Scientist: The target is a bacterial phospholipase/carboxylesterase/thioesterase domain-containing protein: MTDRELQLKLQSERQGPITVSNPTNENGPPPTPLEQLRTLAAVETMLTDDLRHIEVYTMDGLLTLFWHGPPEADQVVIACGGAMGGVLGPADALYQKLGVTLGADGYGLIRVGYRVPNDSDKCVHDLLAAADLATRSGAKTFITMGHSFGGAPALQAAVILQEHCAGVVTLATQSAGCEPAEDLASQVPVILFHGDKDEILPLQASELVRMVIGGGELVPLPGVGHLLAEAAEKIEARLQEWIPEKFREHG

The starting nanobody, numbered sequentially rather than by an antibody scheme, is: QVQLQESGGGLVQAGGSLRLSCAASGRTSSIKVTGWYRQAPGKEREFVATINTYGITNYADSVKGRFTISRDNAKNTVYLQMNSLKPEDTAVYYCAADLRYLGRRSIYNPDYYAYWGQGTQVTVSS

The two are predicted to dock like this:
Amino acid sequence: MTDRELQLKLQSERQGPITVSNPTNENGPPPTPLEQLRTLAAVETMLTDDLRHIEVYTMDGLLTLFWHGPPEADQVVIACGGAMGGVLGPADALYQKLGVTLGADGYGLIRVGYRVPNDSDKCVHDLLAAADLATRSGAKTFITMGHSFGGAPALQAAVILQEHCAGVVTLATQSAGCEPAEDLASQVPVILFHGDKDEILPLQASELVRMVIGGGELVPLPGVGHLLAEAAEKIEARLQEWIPEKFREHG
Amino acid sequence: QVQLQESGGGLVQAGGSLRLSCAASGRTSSIKVTGWYRQAPGKEREFVATINTYGITNYADSVKGRFTISRDNAKNTVYLQMNSLKPEDTAVYYCAADLRYLGRRSIYNPDYYAYWGQGTQVTVSS
């Protein structure tokens, strides 16, 4: 089978437009995060049996989602990158690796490609739109995860998701933008990984975030830089246990 | 500075319906969450429902399935549709709002809401 023939077969089996509506009037249900995007078009395809690729074309830019795991998973991780964007994650493509392994265990994981990287409000909205899309397929609870700049959107989205948030993971997070998540750790579990050799954002940034959110598990990583590559195996192993545990504890 | 004004209260027979309105004025684009609380005579103020700007809603167990919160951004107004009313729904209903997104424990605590309306009386006769 040629590569062209495989692509046509994949397109014919799992393709279709995603219907997204504009916000409703006073007599309809309240608009959801996905409905609040100014969407021009949305398309999806199955890249593999366990990986969906979704593009949401909006007036404010392209939202790109890579969705691992069963399409009806009721427990879904929402993972986002730093100020430049990206979808692989730190720690040697952590988001891809977790997507595969957690997906095999029946969880969902959505890797979010921001519409406008480094725009805090739009990035938070992107995470909420990804969670909304998963909800339409059966998702009930979420863990947010963010690297560098993305730590702030992950924390803020967790506040907004309220009872639907089972936890937050931050990875070499900046401290800017964490103030809306004051005292969040009294409500949901939070784990913060940070290298002590991070030349971009010092470990003290995660210490400050932990102080502002009122708790959480800080995991300092000796000898580790901003991309967390030196601790990739340790972070992945810890999150393989932590994520299912927090979903189970949430109920 | 935000001001909230409730309307739509009144007297209704059990099984009836009412729709409450909470009209906001002032810095309305800064409001992140709006909710309804109620207070019956001799009781503490009790959470009823909330809605945030992303449309995430929460309801007290006692009103789920009977009450619906909604919003009209063009009118800066939040509504509470109350169906299948019972005598125990009799209370003064207050609109509350805050400029922060409130987490799951904070939405149920009236101390976290910075702005309040004057209240509207709902009386349900048997």
């Amino acid at each position: 089978m040629t590569d062209r023939e495989l692509q046509l077969k994949l397109q014919s089996e799992r393709q279709g437009p995603i219907t997204v509506s504009n916000p409703t009037n006073e007599n309809g249900p309240p608009p959801t995060p996905l409905e609040q995007l100014r969407t021009l078009a949305a398309v999806e395809t199955m890249l593999t049996d366990d990986l969906r690729h979704i593009e949401v074309y909006t007036m404010d830019g392209l939202l790109t989602l890579f969705w691992h795991g069963p399409p009806e998973a009721d427990q879904v991780v929402i993972a986002c990158g730093g100020a430049m964007g990206g979808v692989l994650g730190p720690a040697d493509a952590l988001y891809q690796k977790l997507g595969v392994t957690l997906g095999a265990d029946g969880y969902g994981l959505i890797r979010v490609g921001y519409r406008v990287p480094n725009d805090s409000d739009k990035c938070v909205h992107d995470l909420l739109a990804a969670a909304d899309l998963a909800t339409r397929s059966g998702a009930k609870t979420f863990i947010t995860m963010g690297h560098s700049f993305g730590g702030a959107p992950a924390l803020q989205a967790a506040v907004i998701l309220q009872e639907h948030c089972a936890g937050v993971v931050t990875l070499a997070t900046q401290s800017a933008g964490c103030e809306p998540a004051e005292d969040l750790a009294s409500q949901v579990p939070v784990i913060l990984f940070h290298g002590d050799k991070d030349e971009i954002l010092p470990l003290q940034a995660s210490e400050l975030v932990r102080m502002v959110i009122g708790g959480g598990e800080l995991v300092p990583l000796p000898g580790v830089g901003h991309l967390l590559a030196e601790a990739a195996e340790k972070i992945e192993a810890r999150l393989q246990e932590w994520i299912p545990e927090k979903f189970r504890e949430h109920g | 500075q935000v001001q909230l004004q409730e309307s739509g209260g009144g007297l209704v027979q059990a099984g009836g319906s009412l729709r409450l309105s909470c009209a906001a004025s002032g810095r309305t684009s800064s409001i992140k969450v709006t909710g309804w609380y109620r207070q019956a005579p001799g009781k503490e103020r009790e959470f009823v429902a909330t809605i945030n700007t992303y449309g995430i809603t929460n309801y007290a167990d006692s009103v789920k399935g009977r009450f619906t919160i909604s919003r009209d951004n063009a009118k800066n107004t939040v509504y509470l549709q109350m169906n299948s009313l019972k005598p125990e729904d009799t209370a003064v209903y207050y609109c509350a709002a805050d400029l922060r997104y409130l987490g799951r424990r904070s939405i149920y605590n009236p101390d976290y809401y910075a702005y309040w309306g004057q209240g509207t009386q709902v009386t349900v006769s048997s």

Every structure and binding outcome here is computed rather than measured.

What does N58S in the binder's CDR2 do?

Colleague: It gives a large predicted gain and becomes the template, the design that further substitutions build on. Ser58 keeps the hydrogen bond Asn58 makes to target Gln162, while binder Asn52 gains one to the backbone of target Ile160. The shorter side chain may let CDR2 settle closer.

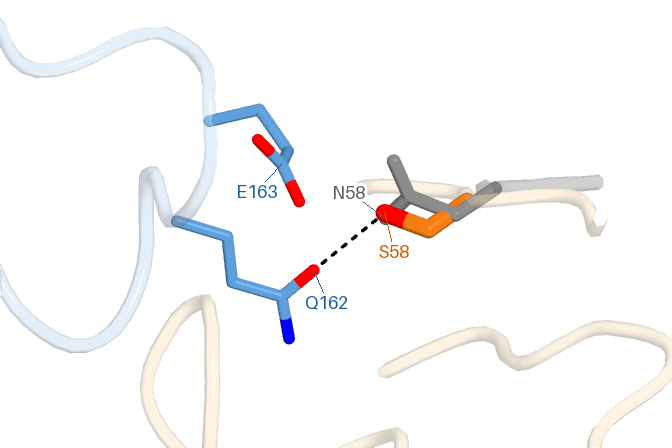
N58S, with the old side chain gray, the new one orange, and target Gln162 and Glu163 blue. Here and below, any dashes link polar atoms that lie close in one sampled model; the text follows the consensus of the predictions, so the two can differ.

Scientist: What about Y54F in the same loop?

Colleague: It is predicted to bind far worse, so Tyr54 stays. Both rings lie against target Pro33, His125, Leu128 and Ile160, and binder Arg104 even gains a hydrogen bond to target Gln187's backbone. The hydroxyl appears to matter, though the contacts don't show why.

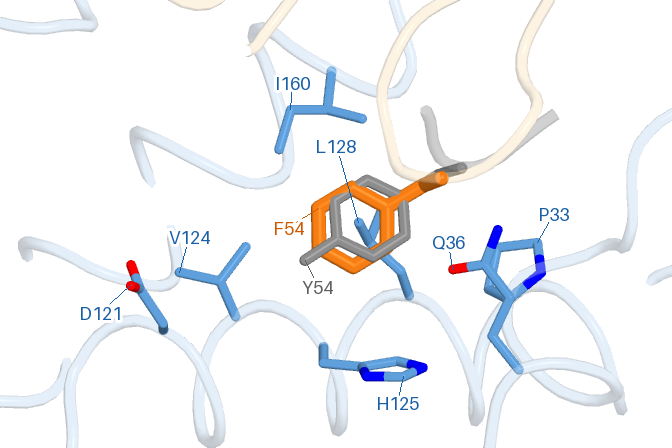
Y54F among target Pro33, Gln36, His125, Leu128 and Ile160.

Scientist: And Y101M/R104K, in CDR3?

Colleague: That mutant underperforms badly in silico and is dropped. Met101 touches target Ile160 as Tyr101 does. Lys104 retains arginine's contacts with target Gln162, Glu163 and Gln187, adding a hydrogen bond to Gln187's backbone. Nothing there explains the loss, and neither substitution can be blamed alone.

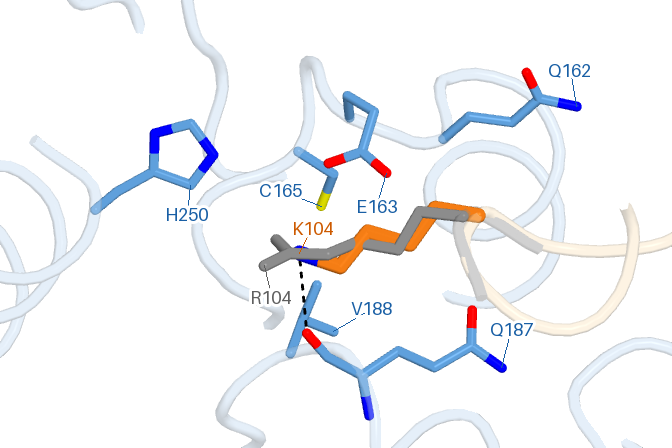
R104K near target Gln162, Glu163, Gln187 and His250.

Scientist: How does R104S fare?

Colleague: It outperforms the template in silico and replaces it. Serine gives up arginine's packing against target Gln187 but still hydrogen-bonds to it through its own backbone, and stays against target Gln162 and Glu163. A long, positive side chain seems unnecessary here.

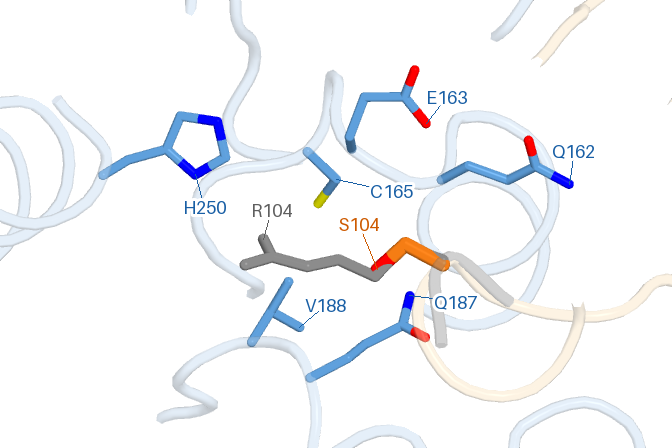
R104S beside target Gln162, Glu163 and Gln187.

Scientist: What happens with L99P/S104R?

Colleague: The pair is predicted to be deleterious, so the template stands. Neither leucine nor proline at binder position 99 touches the target consistently. Arg104 packs against target Gln187 again and adds hydrogen bonds to its backbone and to target His250. Extra contacts thus guarantee nothing, although proline could also be straining the loop.

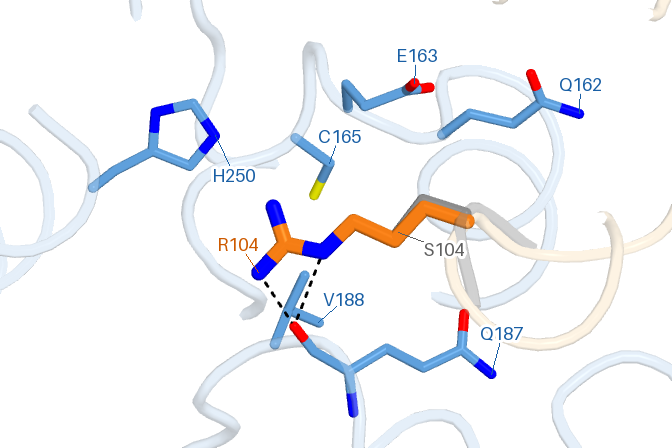
S104R with target Glu163, Gln187 and His250.

Scientist: And V33I/R105K?

Colleague: This mutant is predicted to bind better, and both substitutions carry forward. In CDR1, Ile33 just grazes target Gln162, where valine has no lasting contact. In CDR3, Lys105 loses Arg105's backbone hydrogen bond to target Gln187 but remains against it, and now touches target Ser186 and hydrogen-bonds to its backbone. Either substitution could be responsible.

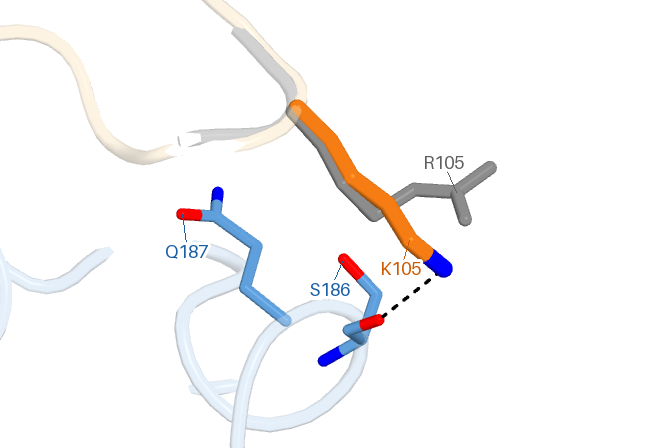
R105K next to target Ser186 and Gln187.

Scientist: What does I56M do in CDR2?

Colleague: It is predicted to be neutral, and the template keeps Ile56. Methionine holds on to target Leu161 while exchanging contact with Gln162 for Pro33, perhaps an even trade.

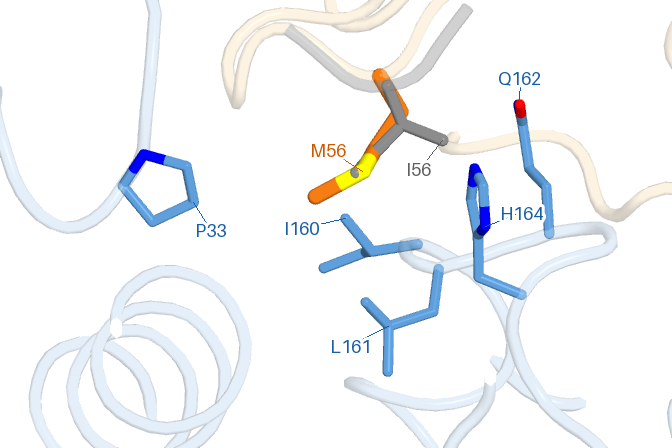
I56M among target Pro33, Leu161 and Gln162.

Scientist: How about I56L/L102T?

Colleague: That brings a large predicted loss, and neither is kept. In the template, Ile56 rests against target Leu161 and Gln162, and the backbone of binder Leu102 hydrogen-bonds to that glutamine. The mutant cannot be placed reliably on the target, so there are no new contacts to interpret.

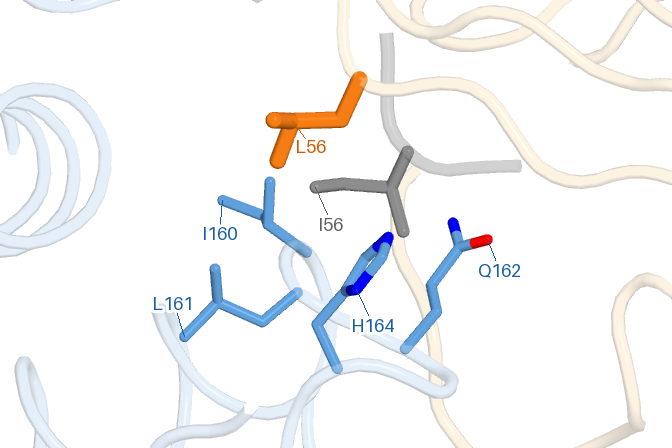
I56L with target Ile160, Leu161, Gln162 and His164.

Scientist: What comes of Y108N in CDR3?

Colleague: It is predicted to bind much worse, so Tyr108 remains. Neither residue holds a steady target contact in this comparison, leaving the result unexplained. Tyr108 does hydrogen-bond to target Glu163 in the starting design, and its ring might also support the loop.

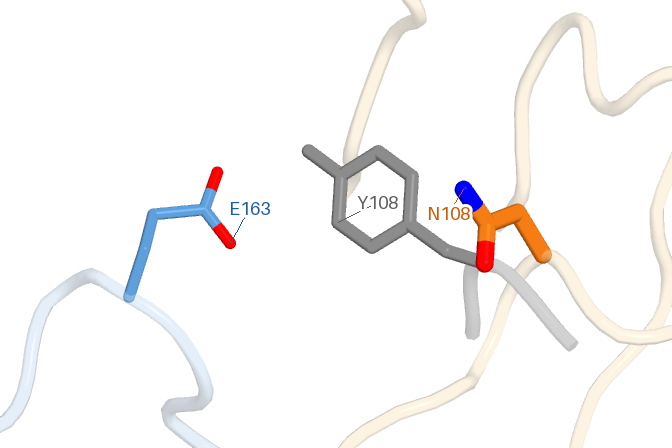
Y108N and target Glu163.

Scientist: And L102P?

Colleague: It is predicted to be strongly deleterious and is set aside. Leu102's backbone hydrogen bond to target Gln162 disappears, and proline only brushes that residue and target Val159. Proline lacks an amide hydrogen and restricts backbone shape, either of which could cost that bond.

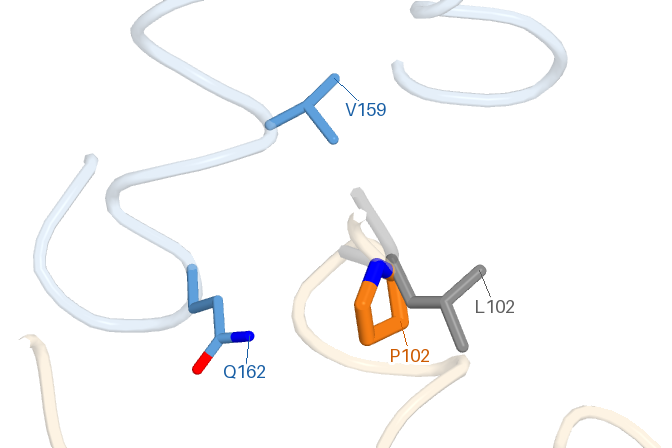
L102P beside target Val159 and Gln162.

Scientist: What is the effect of I56Y/S106G?

Colleague: A predicted gain makes this mutant the template. Where isoleucine meets target Leu161 and Gln162, Tyr56 spans Pro33, Ile160, Leu161 and His164, a largely nonpolar patch that plausibly suits a broad ring. Binder residue 106 only skims target Gln187, whether serine or glycine. The contacts point toward tyrosine, but this pair cannot separate the two effects.

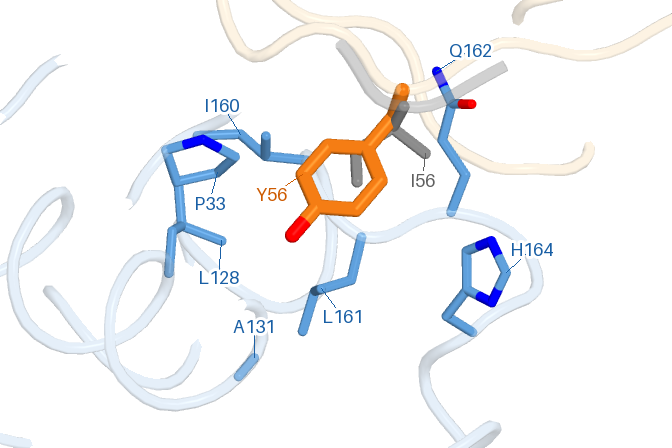
I56Y among target Pro33, Ile160, Leu161 and His164.

Scientist: How does G103H/S104K compare?

Colleague: It underperforms in silico, leaving the template unchanged. His103 leans on target Leu184, replacing glycine's faint contacts with Val159, Gln162 and Gln187. Lys104 retains target Glu163 but loses serine's packing against Gln162 and its hydrogen bonding to Gln187. The added bulk may displace this stretch of CDR3.

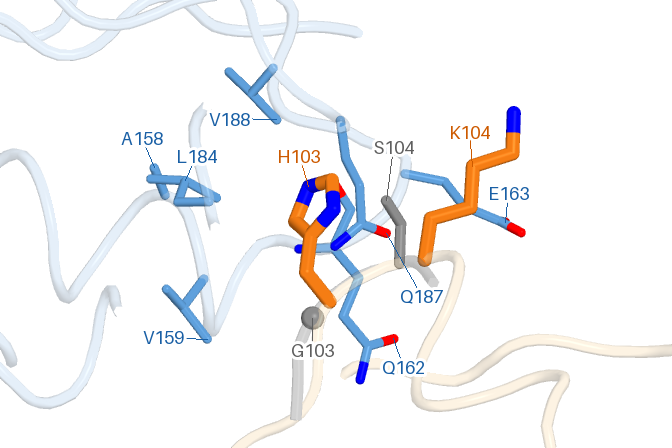
G103H/S104K near target Gln162, Glu163, Leu184 and Gln187.

Scientist: What about Y56L?

Colleague: The predicted loss is large, so Tyr56 is retained. Leucine touches target Leu161 and Gln162 but misses Pro33, Ile160 and His164. This substitution isolates position 56 and suggests that tyrosine's reach matters more than hydrophobicity alone.

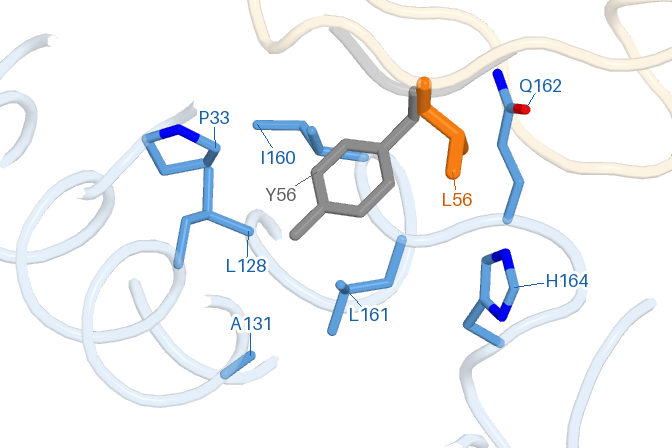
Y56L with target Pro33, Ile160, Leu161, Gln162 and His164.

Scientist: And Y54H/L102D?

Colleague: It is predicted to bind far worse and is discarded. The template's Tyr54 nestles against target Pro33, Gln36, His125, Leu128 and Ile160, and its Leu102 backbone bonds to target Gln162. The mutant has no trustworthy binding arrangement. A smaller, more polar ring may fit poorly, or aspartate may be unwelcome near target Glu163, but both ideas are conjecture.

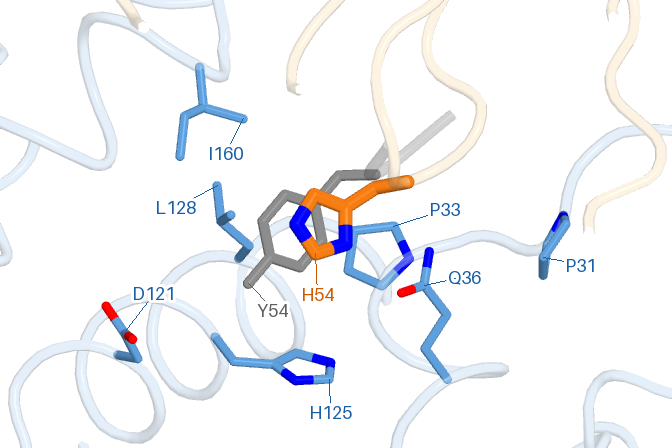
Y54H laid onto the template's pose, with target Pro33, Gln36, His125, Leu128 and Ile160.

Scientist: Which design is best overall?

Colleague: The one carrying V33I/I56Y/N58S/R104S/R105K/S106G. Its interface is confidently modelled, and it is predicted to bind far better than the starting nanobody.

Its sequence is: QVQLQESGGGLVQAGGSLRLSCAASGRTSSIKITGWYRQAPGKEREFVATINTYGYTSYADSVKGRFTISRDNAKNTVYLQMNSLKPEDTAVYYCAADLRYLGSKGIYNPDYYAYWGQGTQVTVSS

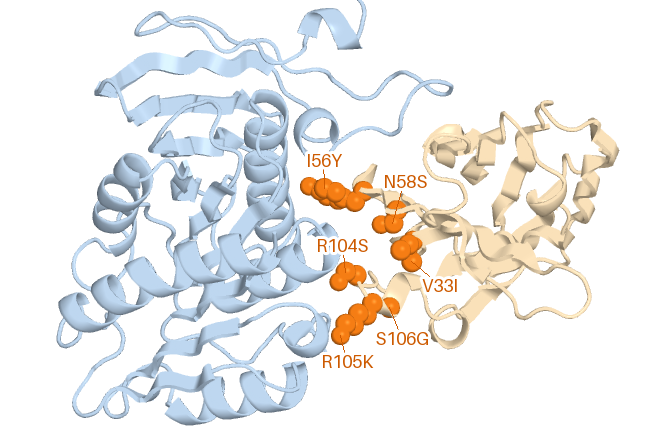
The final complex, with the target pale blue, the binder pale orange and the substituted side chains as orange spheres.

Scientist: So what does this target want from a binder?

Colleague: The predictions favor tyrosines at binder positions 54 and 56, covering the target patch around Pro33, Leu128, Ile160 and Leu161, with binder Tyr101 also against Ile160. Along the polar stretch of target Gln162, Glu163 and Gln187, they favor small, hydrogen-bonding serines at binder positions 58 and 104.

They also favor keeping binder Tyr108, which bonds to target Glu163 in the final model, and a CDR3 backbone able to bond from Leu102 to target Gln162 and from Ser104 and Lys105 to target Gln187.

They argue against phenylalanine at 54, leucine at 56, proline at 102, arginine at 104 and asparagine at 108. Lysine at 104 is also suspect, though it appears only alongside other substitutions.